# Antibody Fv design against a DUF4258 domain-containing protein

Target, a DUF4258 domain-containing protein: MVIMSIILKITKHADDKRRLEGISINQIKTAIKRGSIIKQTDGYLAHYSYIKVAYKKIGKGVYKIKTVFVD

Starting Fv, numbered sequentially along each chain: VH: QVQLQQSGPELVRPGASVKISCKASGYTFTEYAMNWVKQRPGQGLEWIGWIWPSDGKTKYNEKFKGKATLTVDKSSSTAFMQLSSLTSEDSAVYFCATMRNTKLNYWGQGTTVTVSS VL: DIVMTQAAFSNPVTLGTSASISCRSSKSLLDSNGYNRLYWYLQRPGQSPQLLIYRNSNRASGVPDRFSGSGSGTDFALRISRVEAEDVGVYYCGQVVDETYTFGTGTKLELK

Modelled complex:
Amino acid sequence: MVIMSIILKITKHADDKRRLEGISINQIKTAIKRGSIIKQTDGYLAHYSYIKVAYKKIGKGVYKIKTVFVD
Amino acid sequence: QVQLQQSGPELVRPGASVKISCKASGYTFTEYAMNWVKQRPGQGLEWIGWIWPSDGKTKYNEKFKGKATLTVDKSSSTAFMQLSSLTSEDSAVYFCATMRNTKLNYWGQGTTVTVSS
Amino acid sequence: DIVMTQAAFSNPVTLGTSASISCRSSKSLLDSNGYNRLYWYLQRPGQSPQLLIYRNSNRASGVPDRFSGSGSGTDFALRISRVEAEDVGVYYCGQVVDETYTFGTGTKLELK
């Protein structure tokens, strides 16, 4: 699996939230790489399987994770 | 195919400590939290805490702070729980579990700890 | 702390009929997204618990569609249509609103 080429910068809030939801770092990377992407006012929303990831692109292959939640 | 195999039953004396293990297979151990749950005879389930093997971060139920200590060994894909200063209230079955992930929601077979005076 | 309340026993049920198991929480389980963070587990005799329902309305993988969750906020129920012998056991509700897990005391489902 080539998902390791993505660098995530995860805020403390997003890290706490993803742990609360039981979401792995690899699931977040997969959502960004393979999910349905919707542009938002201040970034993007990736949807893959049962999870959603709100993020910004802050560099080539570098993503700031704003929050994570489940459907 | 996912399996959480726990160590065998423990008979211990009051005041001692015990360390029980939970060996994971069939998934990437470092990707998901491992939880521990207590069940006293004829009583319900009580969450003890979780540990994320990737970075060792833990969270404990306030009732178990100072009683339970959660650790992992990533090289053997094994989670551990140590219970200290044992009393009869600690006699229970203890489960390890990957509780909240819908694709990875497995429980170990349980480890019986008996504290006898 | 959030207290989860369940009756110790359900009404005994005839095979093939429906059963309902209630769970009440001392505080609302709605999260900021409007989802109820309530879980249902079954522990069959001599076995480990098994997740049936997550976030009140979603069946875990491999769980038959005869299991369903209902309710919101503080009052919840697990409905089991067409009860089978393998459904005998203790049903626990659980919650995780504030990063701490709390379980109900369990409700034993019995056959007539």
């Amino acid at each position: 699996m080539v998902i390791m080429s993505i660098i995530l910068k995860i805020t403390k809030h997003a890290d706490d939230k993803r742990r609360l939801e039981g979401i792995s770092i690899n699931q977040i990377k997969t959502a960004i790489k393979r999910g349905s992407i919707i542009k938002q006012t201040d970034g993007y929303l990736a949807h893959y399987s049962y999870i959603k990831v709100a993020y910004k692109k802050i560099g080539k292959g570098v993503y700031k994770i704003k929050t994570v939640f489940v459907d | 195919q996912v399996q959480l195999q726990q160590s065998g039953p423990e008979l211990v004396r009051p005041g001692a400590s015990v360390k029980i293990s939970c060996k994971a297979s069939g998934y990437t151990f470092t990707e998901y939290a491992m939880n521990w749950v207590k069940q006293r005879p004829g009583q319900g389930l009580e969450w003890i805490g979780w540990i994320w093997p990737s970075d060792g971060k833990t969270k404990y139920n306030e009732k178990f702070k100072g009683k339970a200590t959660l650790t992992v060994d990533k090289s053997s894909s094994t989670a551990f729980m140590q219970l200290s200063s044992l009393t009869s209230e600690d006699s229970a079955v203890y489960f390890c579990a990957t509780m909240r992930n819908t694709k990875l929601n497995y429980w170990g077979q349980g480890t019986t700890v008996t504290v006898s005076s | 702390d959030i207290v989860m309340t369940q009756a110790a026993f359900s009404n005994p049920v005839t095979l093939g009929t429906s059963a309902s198991i209630s769970c009440r929480s001392s505080k609302s389980l709605l999260d900021s997204n409007g989802y109820n963070r309530l879980y249902w587990y079954l522990q069959r005799p001599g076995q480990s618990p098994q997740l049936l329902i997550y976030r009140n309305s979603n069946r875990a993988s491999g769980v038959p569609d005869r299991f369903s969750g209902s309710g919101s906020g503080t009052d919840f129920a697990l409905r089991i249509s067409r009860v089978e012998a393998e459904d005998v056991g203790v049903y626990y509700c659980g919650q995780v609103v504030d990063e701490t897990y709390t379980f109900g005391t369990g409700t034993k489902l019995e056959l007539k």

All structures and binding outcomes here are computed predictions, not assay measurements.

## 1. Heavy p.Lys57Gly

In the model, heavy p.Lys57Gly appears to leave the Fv worse at binding. This CDR-H2 lysine forms a salt bridge with target Asp16 and lies against target Arg19 despite their shared charge. Glycine has no side chain for either contact, and no reliable pose emerges. The starting design remains the baseline.

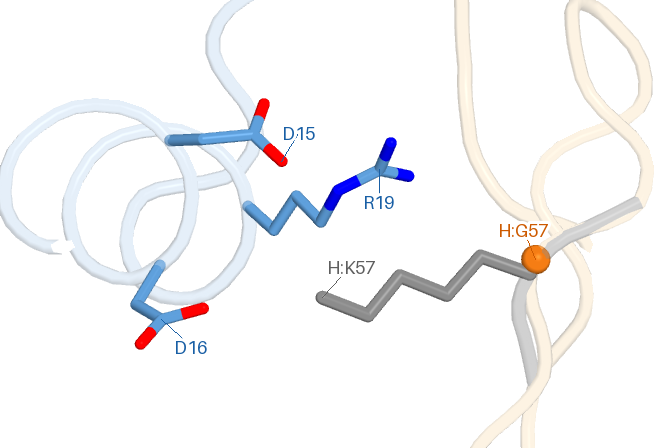
Heavy p.Lys57Gly (old side chain gray, new orange) beside target Asp15, Asp16 and Arg19 (blue). Throughout, dashed lines are the polar contacts of just the one model drawn; the text follows the consensus of the predictions, so the two can differ.

## 2. Heavy p.Arg100His

Swap in heavy p.Arg100His and predicted binding ends up much like the baseline's. Neither residue touches the target consistently from this CDR-H3 position, which may explain the tolerance. Arginine stays.

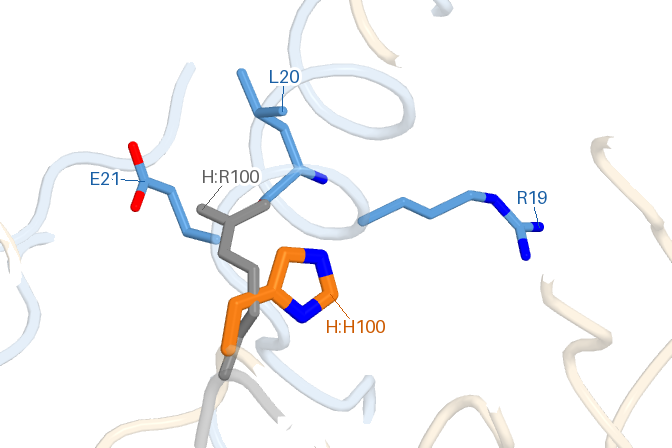
Heavy p.Arg100His with target Arg19, Leu20 and Glu21.

## 3. Heavy p.Thr102Ser / light p.Val96Asn

With heavy p.Thr102Ser / light p.Val96Asn, the target is predicted to be held more tightly. Heavy Thr102 in CDR-H3 has no lasting contact, whereas serine hydrogen-bonds to target Glu21, including backbone to backbone, as heavy Asn101 now does too. In CDR-L3, light Asn96 rests against target Leu20, which valine only grazes. Heavy Glu31 lets go of target Asn26. Both mutations enter the baseline, their contributions unseparated.

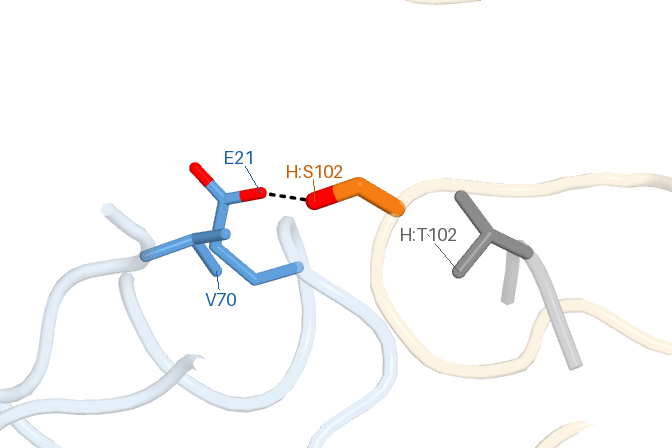
Heavy p.Thr102Ser with target Glu21 and Val70, the old binder overlaid on the new pose.

## 4. Heavy p.Lys57Glu

Heavy p.Lys57Glu is expected to lower affinity. Glutamate keeps the packing against target Arg19 but loses lysine's salt bridge, now with target Asp15. An acid probably sits poorly beside the target's aspartates, and lysine is kept.

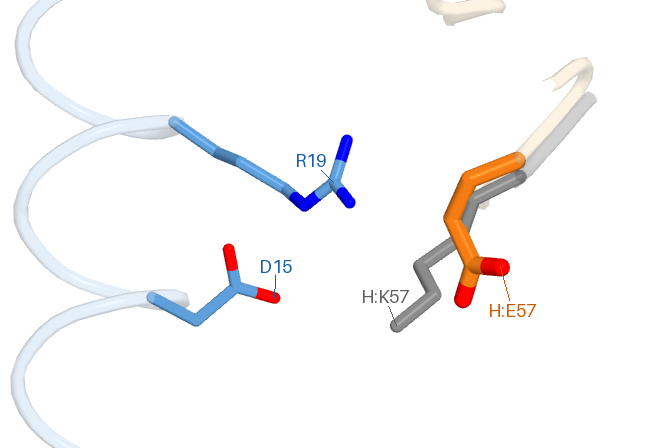
Heavy p.Lys57Glu with target Asp15 and Arg19.

## 5. Light p.Glu99Thr

For light p.Glu99Thr, the computed binding call is roughly unchanged. The CDR-L3 glutamate sits near the like charge of target Asp16. Threonine removes that pairing but only brushes target Asp16 and Leu20, suggesting that the repulsion costs little. The baseline stands.

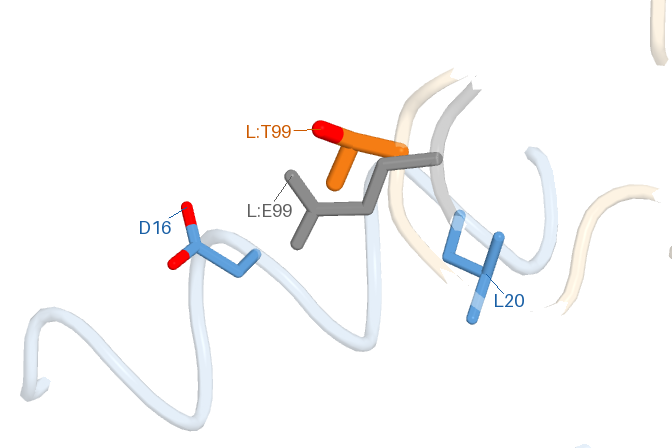
Light p.Glu99Thr with target Asp16 and Leu20.

## 6. Heavy p.Asp55Gly / light p.Ser32His

Bearing heavy p.Asp55Gly / light p.Ser32His, the Fv is predicted to bind far less strongly. Glycine removes a CDR-H2 salt bridge to target Arg19, while histidine adds bulk in CDR-L1 where serine skims target Lys17. Either could be responsible, since the candidate cannot be placed with confidence. Neither is kept.

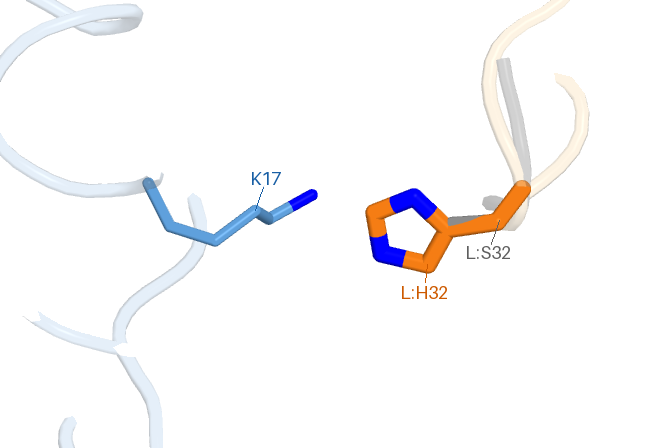
Light p.Ser32His with target Lys17, the candidate overlaid on the baseline pose.

## 7. Heavy p.Ser102Asn / light p.Arg37Val

As modelled, heavy p.Ser102Asn / light p.Arg37Val leaves the Fv much worse at binding. Both original residues hold target Glu21: heavy Ser102 through hydrogen bonds, and light Arg37 of CDR-L1 through a salt bridge, alongside packing against target Leu20. Replacing both plausibly releases the glutamate, though the pose is too uncertain to tell. The pair is dropped.

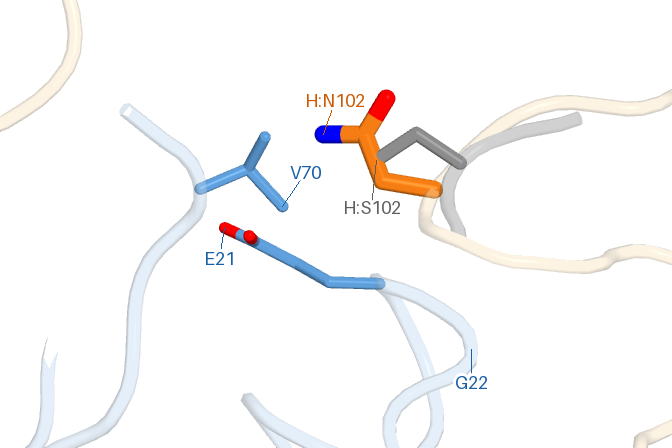
Heavy p.Ser102Asn with target Glu21, Gly22 and Val70.

## 8. Light p.Thr100Pro

Swap in light p.Thr100Pro and the Fv becomes a stronger predicted binder. Neither residue steadily contacts the target, so proline may act by constraining CDR-L3. Light Tyr101 now meets target Leu20, light Asn33 meets target Phe69, and light Tyr35 hydrogen-bonds to target Asp71. Light Glu99 no longer crowds target Asp16. In exchange, heavy Asn101 loses its bond to target Tyr50, and light Asn96 its packing against target Leu20. Proline joins the baseline.

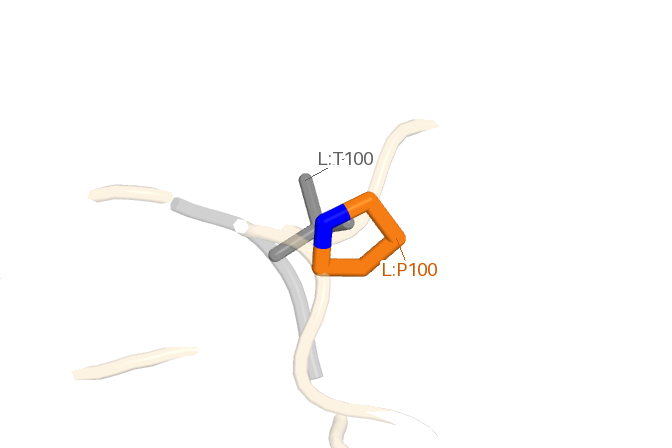
Light p.Thr100Pro, with no target residue near enough to draw.

## 9. Heavy p.Lys57Tyr / light p.Tyr35Asn

Should heavy p.Lys57Tyr / light p.Tyr35Asn be adopted, the modelled hold on the target will be far weaker. Heavy Tyr57 still touches target Arg19 but cannot form the salt bridge to target Asp15. In CDR-L1, the shorter light Asn35 gives up tyrosine's packing and hydrogen bond with target Asp71, and light Arg55 loses its bond to that residue's backbone. Both sites may contribute, and the baseline stands.

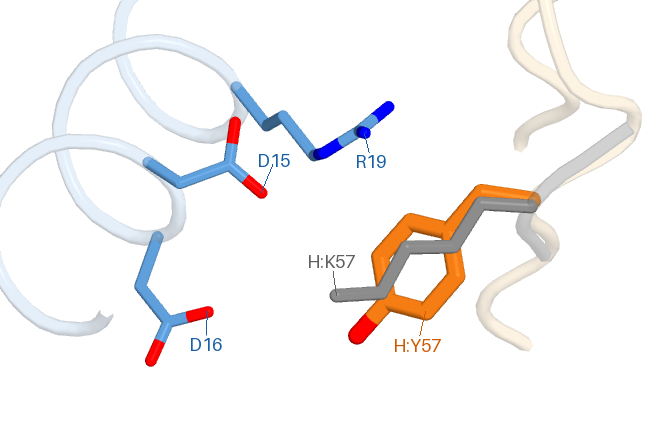
Heavy p.Lys57Tyr with target Asp15, Asp16 and Arg19.

## 10. Heavy p.Lys57Arg

Heavy p.Lys57Arg is expected to lower affinity sharply. Arginine keeps lysine's bridge to target Asp15 and adds one to Asp16, but lies near target Lys12 as well as Arg19. Its larger charged group may fit this mixed patch poorly, so positive charge alone seems insufficient. Lysine stays.

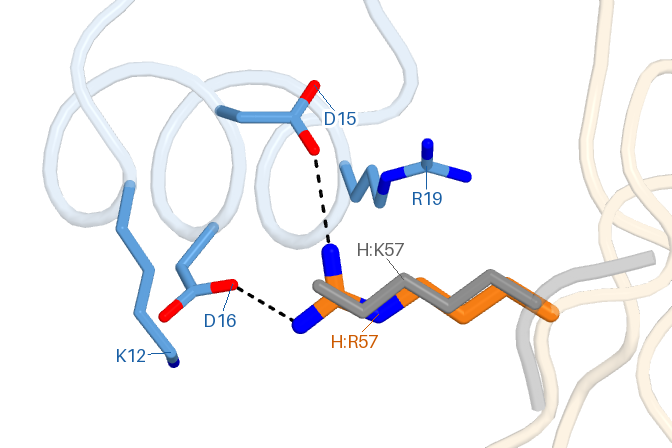
Heavy p.Lys57Arg with target Lys12, Asp15, Asp16 and Arg19.

## 11. Light p.Asn33Glu / p.Tyr35Phe

For light p.Asn33Glu / p.Tyr35Phe, computed binding is weakened relative to the baseline. Light Glu33 trades asparagine's contact with target Phe69 for hydrogen bonds to target His13 and Thr67 and a salt bridge to Lys17. Light Phe35, lacking the hydroxyl, loses target Asp71. The losses apparently outweigh the gains here and elsewhere, and neither mutation is kept.

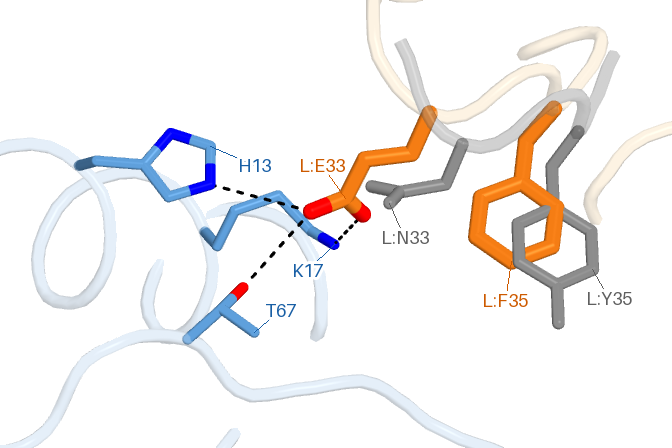
Light p.Asn33Glu / p.Tyr35Phe with target His13, Lys17 and Thr67, the old binder overlaid on the new pose.

## 12. Light p.Asn33Val / p.Arg37Tyr

Carrying light p.Asn33Val / p.Arg37Tyr, the Fv is predicted to bind much less strongly. Valine loses target Phe69, and the uncharged tyrosine leans on target Lys17 in place of arginine's bridge to Glu21. The pose shifts, and CDR-H1 loses contacts with target Ser24 and Gln27. The pair is discarded.

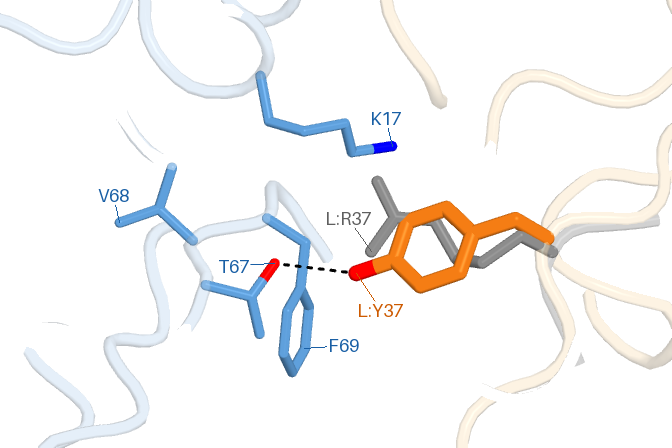
Light p.Arg37Tyr with target Lys17, Thr67, Val68 and Phe69, the old binder overlaid on the new pose.

## 13. Heavy p.Asn105Asp / light p.Arg55Gly

In the model, heavy p.Asn105Asp / light p.Arg55Gly appears to leave the Fv better at binding. Heavy position 105 in CDR-H3 has no persistent target contact before or after. Glycine in CDR-L2 gives up arginine's hydrogen bond to the target Asp71 backbone, while light Arg37 gains one to the target Val70 backbone. This exchange does not clearly explain the gain. Both mutations carry forward.

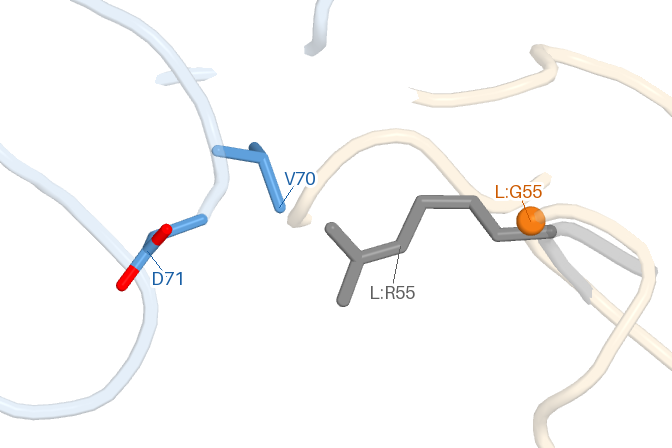
Light p.Arg55Gly with target Val70 and Asp71.

## 14. Heavy p.Tyr32Leu / light p.Asn33Val

Swap in heavy p.Tyr32Leu / light p.Asn33Val and predicted binding ends up far weaker. Heavy Tyr32 in CDR-H1 covers target Gly22, Ser24 and Gln27, hydrogen-bonding to the last. Leucine, without ring or hydroxyl, merely grazes Gly22. Light Val33 contacts target Thr67 and Phe69, but the light chain's hydrogen bonds to target Val70 and Asp71 disappear. The baseline stands.

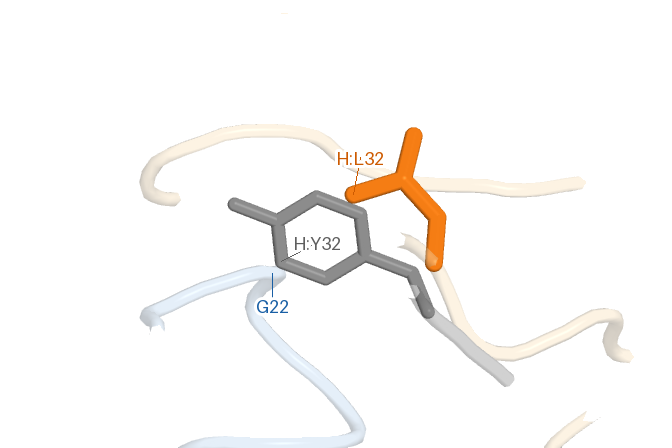
Heavy p.Tyr32Leu with target Gly22, the old binder overlaid on the new pose.

## 15. Heavy p.Asn101Tyr

With heavy p.Asn101Tyr, the target is predicted to be held far more weakly. Tyrosine retains the backbone bond to target Gly22 and lies against target Gln27, Tyr50 and Ile51, but loses asparagine's hydrogen bond to Gln27. Heavy Tyr32 also comes away from target Gly22 and Ser24, suggesting that the added bulk disturbs it. Asparagine stays.

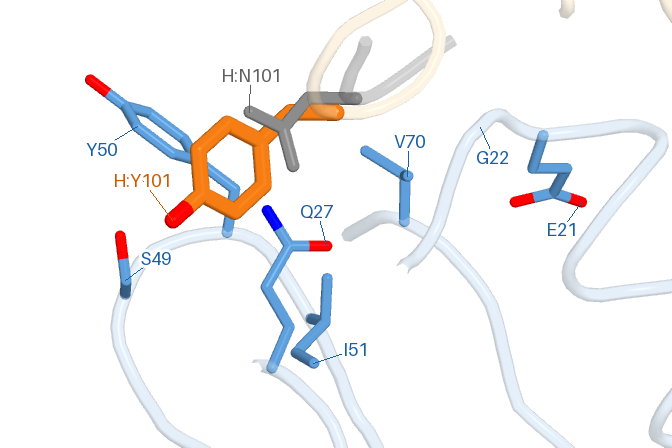
Heavy p.Asn101Tyr with target residues including Gly22, Gln27, Tyr50 and Ile51.

## 16. Light p.Gly55Arg / p.Val97Tyr

Light p.Gly55Arg / p.Val97Tyr is expected to leave affinity about intact. The restored arginine takes over light Arg37's bond to the target Val70 backbone, and light position 97 in CDR-L3 only skims target Leu20 either way. Glycine therefore looks dispensable, though it is not tested alone. Neither mutation is adopted.

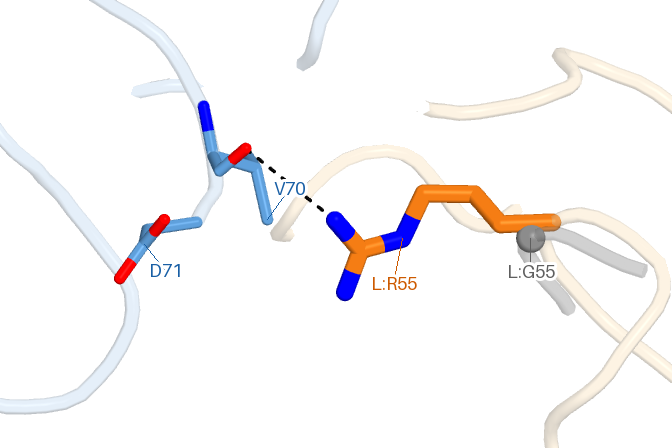
Light p.Gly55Arg with target Val70 and Asp71.

## 17. Heavy p.Ser102Thr

For heavy p.Ser102Thr, the computed call is greatly weakened binding. Serine bonds backbone to backbone with target Glu21 and rests against target Val70, whereas threonine just brushes target Tyr50. Heavy Tyr32 and light Tyr35 also lose hydrogen bonds. This lone reversion suggests that threonine's extra methyl keeps CDR-H3 from seating closely. Serine stays.

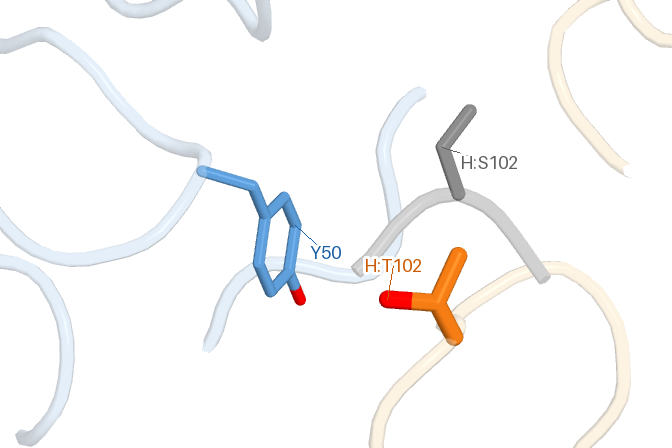
Heavy p.Ser102Thr with target Tyr50, the old binder overlaid on the new pose.

## 18. Heavy p.Glu31Gln / light p.Tyr35Asp

Bearing heavy p.Glu31Gln / light p.Tyr35Asp, the Fv is modelled to bind far less strongly. Glutamine in CDR-H1 preserves the contacts with target Ser24 and adds packing against Asn26. Aspartate loses tyrosine's grip on target Asp71 and shares that residue's charge, making it the likelier, though unproven, cause. Both are dropped.

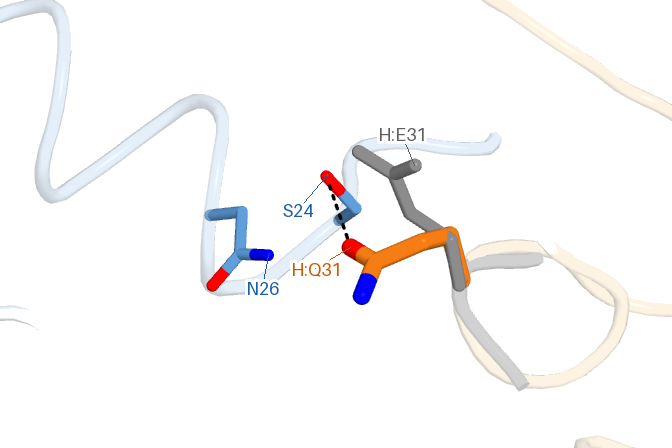
Heavy p.Glu31Gln with target Ser24 and Asn26.

## Final design

Candidate 13 is the overall best: VH: QVQLQQSGPELVRPGASVKISCKASGYTFTEYAMNWVKQRPGQGLEWIGWIWPSDGKTKYNEKFKGKATLTVDKSSSTAFMQLSSLTSEDSAVYFCATMRNSKLDYWGQGTTVTVSS VL: DIVMTQAAFSNPVTLGTSASISCRSSKSLLDSNGYNRLYWYLQRPGQSPQLLIYGNSNRASGVPDRFSGSGSGTDFALRISRVEAEDVGVYYCGQNVDEPYTFGTGTKLELK

It carries heavy p.Thr102Ser / p.Asn105Asp and light p.Arg55Gly / p.Val96Asn / p.Thr100Pro. Its predicted binding is far better than the starting design's, and its interface is modelled with confidence.

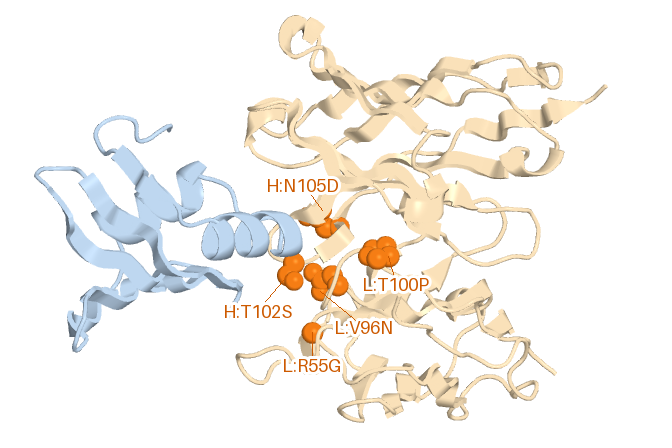
The final complex, with the target pale blue, the binder pale orange and mutated side chains as orange spheres.

## What this target wants

The predictions favor a close fit around target Arg19 to Gly22. Heavy Trp50, Trp52 and Lys57 pack against target Arg19, with heavy Asp55 supplying the countercharge. Target Glu21 is best served by a positive light Arg37 and a small heavy Ser102, while compact, polar heavy Asn101 bonds to target Gly22 and Gln27.

Tyrosines that both pack and hydrogen-bond complete the site: heavy Tyr32 on target Gln27, light Tyr35 on target Asp71 and light Tyr101 on target Leu20. Light Pro100 seems to help indirectly.

The predictions disfavor extra bulk at heavy 101 or 102, and every tested replacement of heavy Lys57, even arginine. Paired mutations also caution against losing heavy Tyr32 or Asp55, or light Asn33, Tyr35 or Arg37. New contacts are best avoided when they cost existing ones at these positions.